Variants of a helical minibinder against a response regulatory domain-containing protein

Target, from the Bacteroidota/Chlorobiota group (possibly one domain of the protein): MNKSGPIIIIEDDIDDQELLGEVFKELNYNNEVIFFGDGEEALRYLINSEVQPFLVLSDINMPKLNGVELREKVINNEELRMKSIPYLFFTTNAEQKHVVEAYSRSIQGFFVKPNSYEKLKKMIVKIVEYWQECHSPDYIKNAQ

Starting binder, 64 residues: MSEEEKERKIRELHRELNRGRRRLFELLAEIQAGGGKEADEKRFSKKVLDFNQDLQDRIEKILN

Predicted structure:
């Protein structure tokens, strides 16, 4: 796991991208935050990137290649699987029907998008701090 | 709470998360072997959402 690596956010809704962008700007983590609007672009990045991402936050409902299909392609790629990147679904309440599909693909977390900026910020803090706290204090300092 | 205590609690929570995730995966496999009935899958989805909410609450308690 590369705790200083980019945080990859796969989200086709531009308003949600902007909202998450504001959250990460306020939180001021040292990680680069990279947005993709579709799963095919995200997949190309994950395959071709020389820098291992810290974690992936993926919506499920996306055009072309949805989040479940993207996760399946990632787990079927031996090189990506060996990188052990935390893969988390981040979806709306209305998409509870996809939970079964998500758990069939061995995800590390499934989170429902909150309905306020403050709740979204608190959720992002919990996700980032949890995955960063699994290792040495020196890595935690770099994350600040 | 000290930083060492927070790290220890996060590591323990991570182990519990992995055990809980394995139990949920096993339950899903049983449901699908039984025909994947919509009612069973709906109940499974609720268990997953409750599990994730409990995880978030426990993380928040540790980080405070």
């Amino acid at each position: 796991m590369n705790k200083s690596g980019p945080i990859i956010i796969i989200e086709d809704d531009i308003d949600d991208q902007e909202l998450l962008g504001e959250v990460f700007k306020e939180l001021n983590y040292n990680n680069e935050v990279i947005f993709f609007g579709d799963g095919e672009e995200a997949l190309r990045y994950l395959i071709n990137s020389e820098v291992q991402p810290f974690l992936v936050l993926s919506d499920i409902n996306m055009p072309k290649l949805n989040g479940v299909e993207l996760r399946e392609k990632v787990i079927n790629n031996e090189e990506l699987r060996m990188k052990s990147i935390p893969y988390l679904f981040f979806t709306t309440n209305a998409e509870q029907k996809h939970v079964v599909e998500a758990y069939s693909r061995s995800i590390q977390g499934f989170f429902v998008k909150p309905n306020s900026y403050e709740k979204l910020k608190k959720m992002i803090v919990k996700i980032v701090e949890y995955w960063q706290e699994c290792h040495s204090p020196d890595y935690i300092k770099n994350a600040q | 709470m000290s930083e060492e205590e927070k790290e220890r609690k996060i590591r323990e929570l991570h182990r519990e998360l992995n055990r809980g995730r394995r139990r949920l995966f096993e339950l899903l496999a049983e449901i699908q072997a039984g025909g994947g009935k919509e009612a069973d899958e709906k109940r499974f989805s609720k268990k997953v959402l409750d599990f994730n909410q409990d995880l978030q609450d426990r993380i928040e308690k540790i980080l405070n």

The site combined two helical patches of the target, one bearing V99, V100 and Y103 and the other K126, E129, Y130 and E133, with a strand carrying F110 and F111. The binder laid two helices across this partly hydrophobic, partly charged surface. All structures and outcomes were computed, with each verdict resting on a predicted interface's score rather than on an experiment. Each design was made from, and compared with, the best so far, called the incumbent.

1. I59->L changed a helix 2 residue that rested against target K126 and Y130. Computed binding was essentially unchanged, and the start remained the incumbent. Leucine reached the same two residues, suggesting that the position of the side-chain branch mattered little.

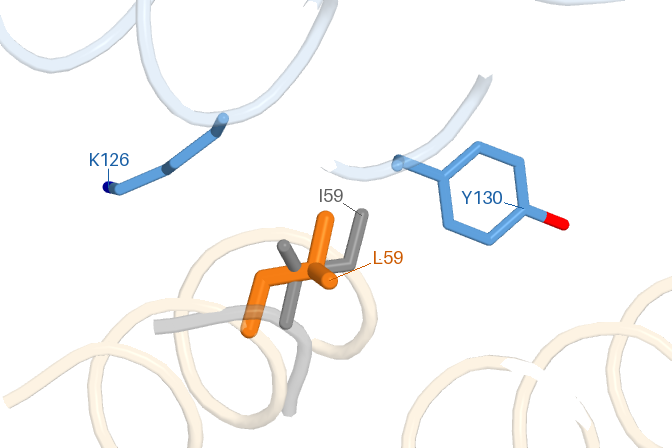
I59->L is shown with the old side chain in gray, the new one in orange, and target K126 and Y130 in blue. Dashes in these pictures mark polar contacts in a single prediction; some don't hold up in repeat predictions, and the text doesn't count them.

2. Q56->Y replaced a helix 2 glutamine lying against target F111 and K126. The edit was predicted to impair binding and was dropped. The binder could not be placed reliably, so no new contacts could be assigned. A rigid aromatic ring may have been too bulky for this space.

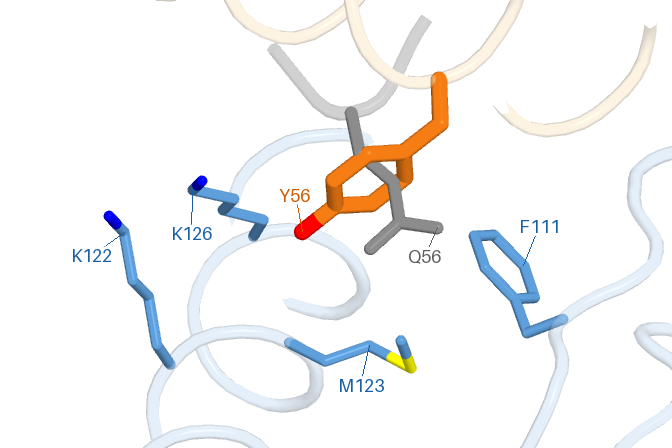
Q56->Y is shown with target F111, K122, M123 and K126.

3. R21->L altered a helix 1 arginine that only grazed target Y103 and I107. This design was inferior by the score and was set aside. Its binding geometry was uncertain, and the arginine's faint contacts did not readily explain the decline.

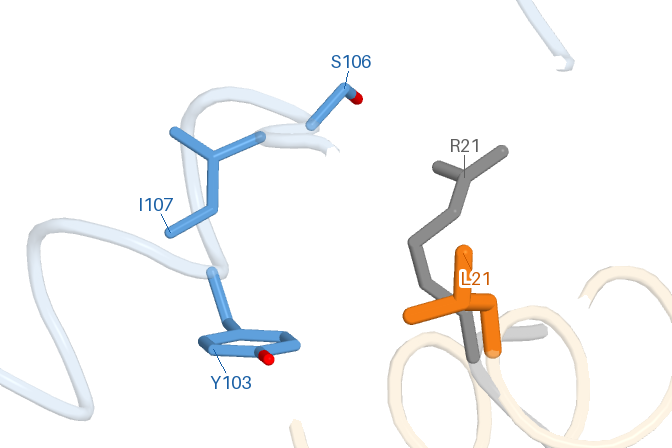
R21->L is shown near target Y103, S106 and I107.

4. R21->M replaced the same arginine at the edge of target Y103 and I107. The design scored about level with the incumbent, which stayed. Methionine settled against Y103 and the binder shifted: its K6 formed a salt bridge with target E133, while its L17 and L24 left target Y130 and Y103, respectively. Gains and losses may have cancelled. Together with design 3, this suggested that a long, flexible side chain suited position 21 better than a shorter, branched one.

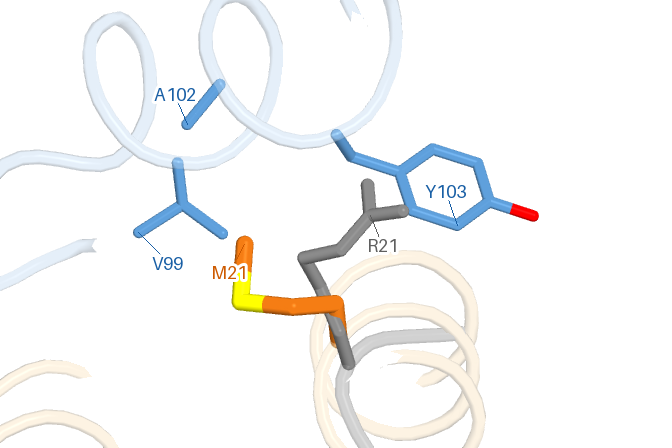
R21->M is shown with target V99, A102 and Y103, the old binder superimposed on the new pose.

5. F44->V + E60->L changed two helix 2 residues: F44 contacted target V100 and Y103, and E60 formed a salt bridge with target K126. Computed binding went down, and neither edit was kept. No dependable pose emerged. Reduced hydrophobic coverage and removal of the charge pair were both plausible causes, but could not be separated.

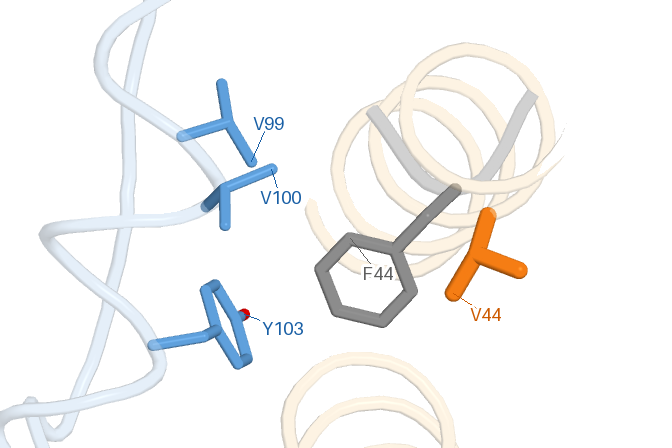
F44->V is shown with target V99, V100 and Y103, the variant superimposed on the earlier design's pose.

6. F25->Q + I59->L combined a helix 1 edit, where phenylalanine brushed target Y103, with the helix 2 edit beside target K126 and Y130. The pair made no appreciable difference to predicted binding and was not retained. Binder Q25 hydrogen-bonded to the backbone of target Y103, and L59 preserved the isoleucine's contacts. An aromatic ring at position 25 therefore seemed dispensable.

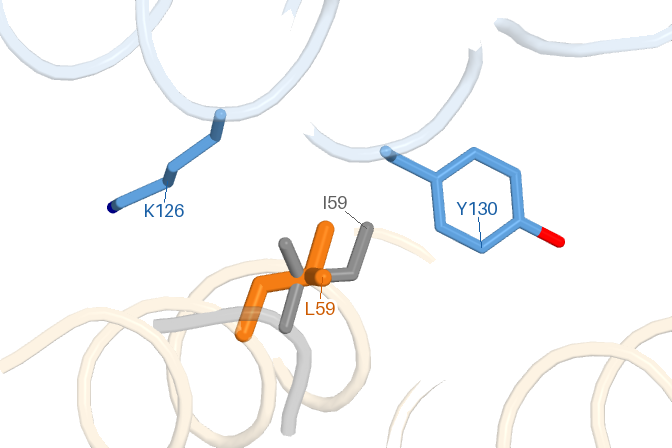
I59->L is shown beside target K126 and Y130.

7. I10->R + L13->A altered two helix 1 residues that leaned on target Y130, with I10 also meeting target E133. The result was a poorer predicted binder and was discarded. Its placement was unresolved. Although arginine could in principle pair with E133, the edits together probably stripped too much hydrophobic surface from around the tyrosine ring.

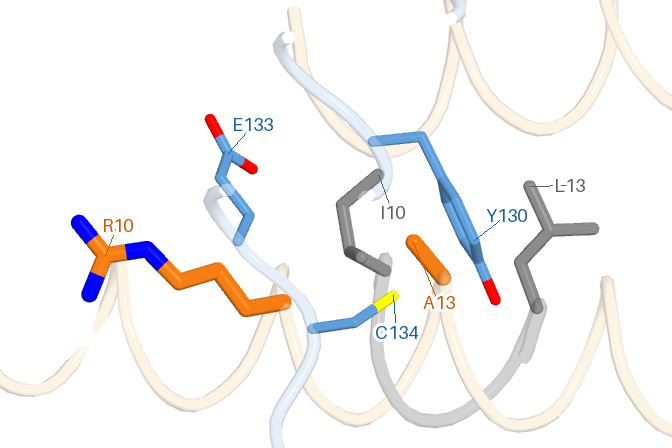
I10->R + L13->A is shown with target Y130, E133 and C134.

8. E41->Y + I59->Q changed helix 2 at its contact with target V100 (E41) and with target K126 and Y130 (I59). This design was expected to be a weaker binder, so the incumbent stood. No trustworthy arrangement of the complex was obtained. Added bulk at position 41 or a polar amide at position 59 might have been responsible, but neither was tested alone.

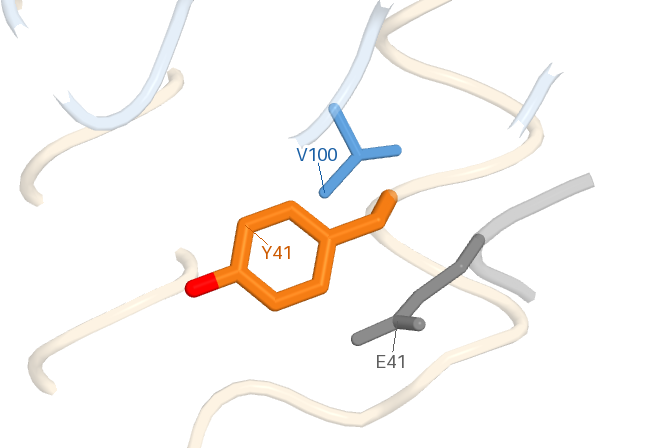
E41->Y is shown next to target V100.

9. E7->K reversed the charge of a helix 1 glutamate that sat close to the likewise negative target E133. Computed binding went up, and the design became the incumbent. The lysine lay against E133, binder R11 gained a salt bridge to it, and binder E3 was no longer close to it. Further along, binder F25 gained contact with target Y103 as L24 lost it. The likely benefit was that an acidic target residue now faced positive charge instead of repulsion.

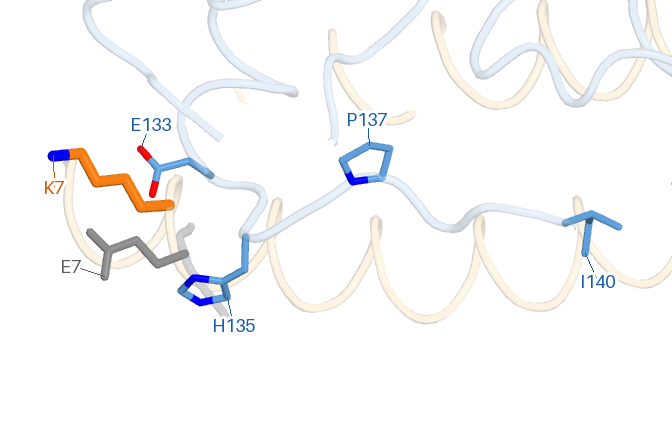
E7->K is shown with target E133, H135, P137 and I140.

10. N52->Q lengthened a helix 2 residue that touched target F110 and hydrogen-bonded to its backbone. The design was far inferior by the score and was rejected. It gave no reliable pose. Because glutamine retains the amide and adds only a methylene, the result suggested a strict distance requirement: a strand backbone has little freedom to follow a displaced partner.

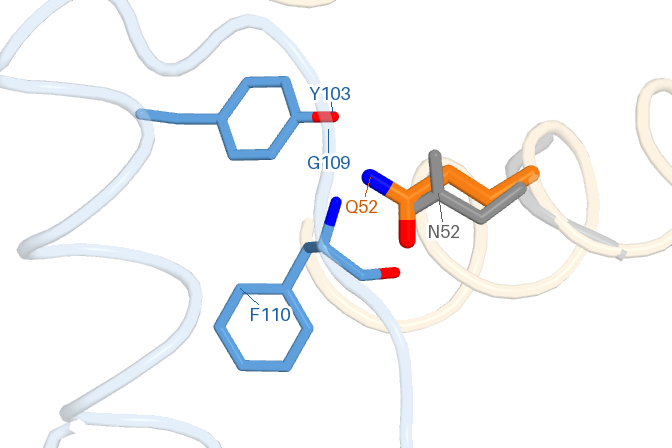
N52->Q is shown with target Y103, G109 and F110, the variant superimposed on the earlier design's pose.

11. I59->L was made again at the contact with target K126 and Y130, now in the binder carrying K7. Predicted binding held steady, and isoleucine was kept. Both contacts persisted, so the two isomers appeared interchangeable in this background too.

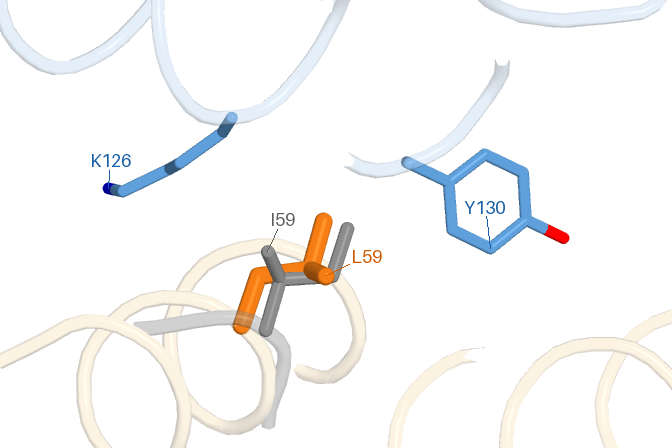
I59->L is shown against target K126 and Y130.

12. E38->S changed a helix 2 residue whose backbone hydrogen-bonded to target Q96. The design was neither superior nor inferior by the score and was not adopted. Serine made the same bond, as might be expected of an interaction that did not use the side chain.

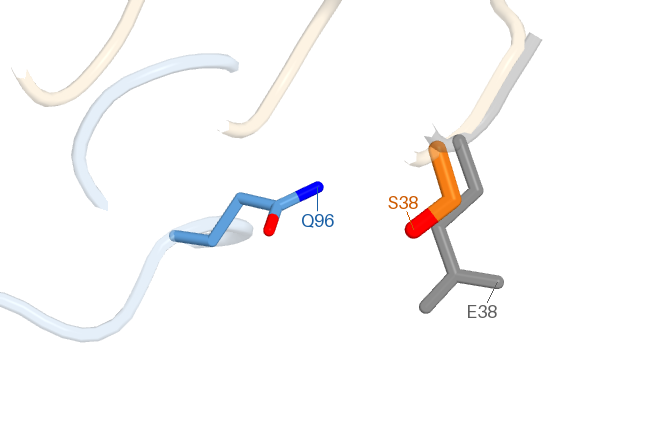
E38->S is shown with target Q96.

13. N52->H + Q56->W put rings at two helix 2 positions, where N52 bonded to the backbone of target F110 and Q56 met target F111 and K126. The pair was predicted to impair binding and was dropped. Histidine lost the hydrogen bond and only skimmed target Y103, Q108, G109 and F110, while tryptophan lay against target F111 and Y130. Helix 1 contacts also rearranged, with binder R21 bonding to the backbone of target I107 and binder F25 leaving target Y103 and S106. Designs 2 and 10 made either edit a plausible cause.

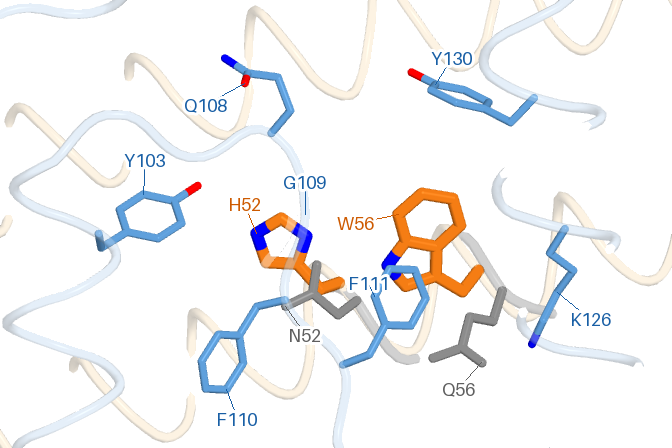
N52->H + Q56->W is shown with target Y103, Q108, G109, F110, F111, K126 and Y130.

14. N18->S shortened a helix 1 residue in marginal contact with target D138. This gave a better predicted binder, which became the incumbent with both K7 and S18. Serine had no consistent target partner. Elsewhere, binder L13 gained contact with target Y130, and binder N52 lost its packing against target F110. The smaller residue may have let helix 1 settle, but the contacts offered no clear explanation.

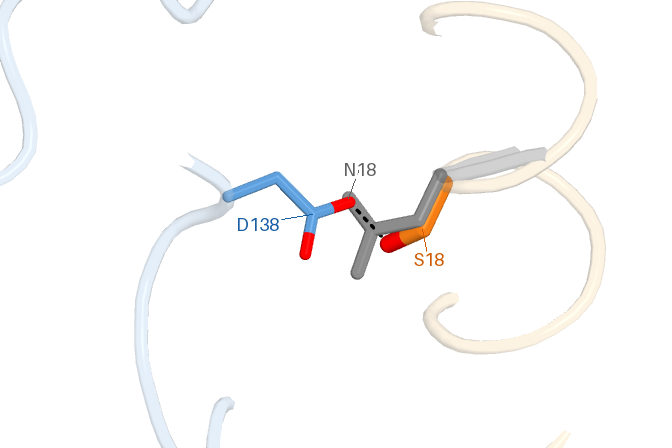
N18->S is shown near target D138.

15. I59->T placed a smaller, more polar residue where isoleucine met target K126 and Y130. Computed binding stayed about the same, and the edit was not carried forward. Threonine kept only the K126 contact, while binder N52 gained a hydrogen bond to target Y103. Either that bond compensated, or the contact between position 59 and Y130 contributed little.

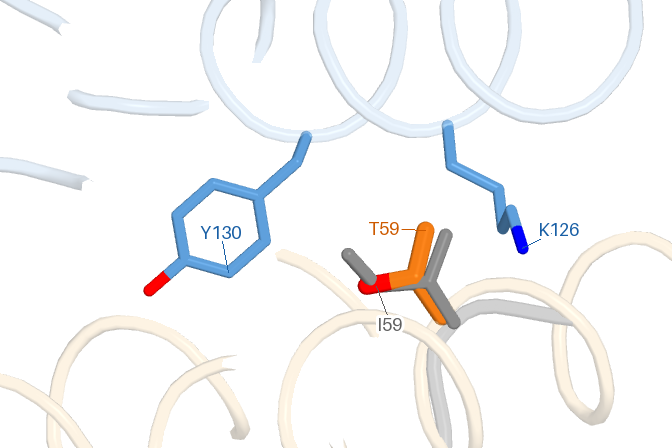
I59->T is shown with target K126 and Y130.

16. F25->L + Q56->L introduced leucine in each helix, where F25 had contacted target Y103 and S106, and Q56 target F111 and K126. The design was superior by the score and became the incumbent. L25 retained Y103, while L56 kept both partners and added target M123. Binder R21 gained hydrogen bonds to the backbone of target S106 and I107, and binder N52 to target Y103. Leucine plausibly suited the nonpolar surface formed by F111, M123 and the stem of K126, although neither edit was isolated.

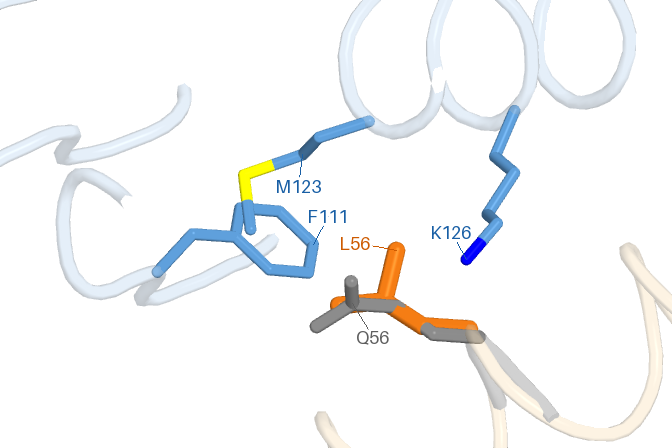
Q56->L is shown with target F111, M123 and K126.

Design 16 was the best overall. It carried E7->K + N18->S + F25->L + Q56->L, had a confidently modelled interface, and was expected to be a far stronger binder than the start.

Final binder: MSEEEKKRKIRELHRELSRGRRRLLELLAEIQAGGGKEADEKRFSKKVLDFNQDLLDRIEKILN

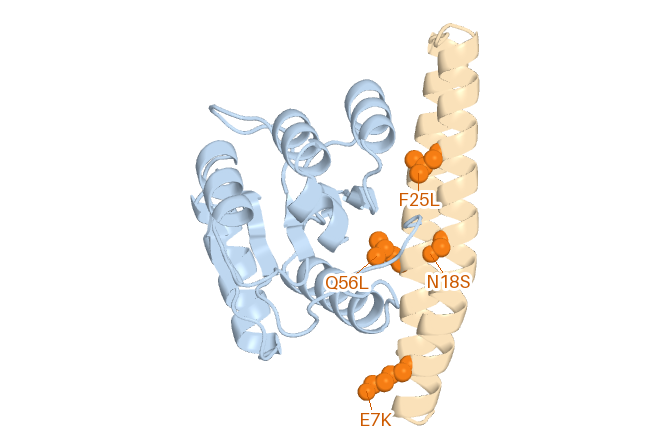
The whole final complex is shown with the target in pale blue, the binder in pale orange, and side chains that differ from the start as orange spheres.

Overall, the predictions favored hydrophobic coverage of two target tyrosines, with binder I10, L13 and L17 around Y130, to which binder H14 also hydrogen-bonded, and binder L25, L28, F44 and V48 around Y103. Between these patches, they favored asparagine at binder position 52, bonded to the backbone of target F110, and, on evidence from paired edits, leucine at 56. The preferred charges complemented the target, with binder K7 and R11 near E133 and binder E60 near K126. A small serine suited position 18 and a long, flexible side chain suited 21, while 38 tolerated serine and 59 tolerated leucine or threonine. The predictions disfavored an acid at 7, leucine at 21, large aromatics at 56 and, most sharply, lengthening N52 to glutamine. Paired edits that removed I10 and L13, F44 and E60, or E41 and I59 were also unfavorable.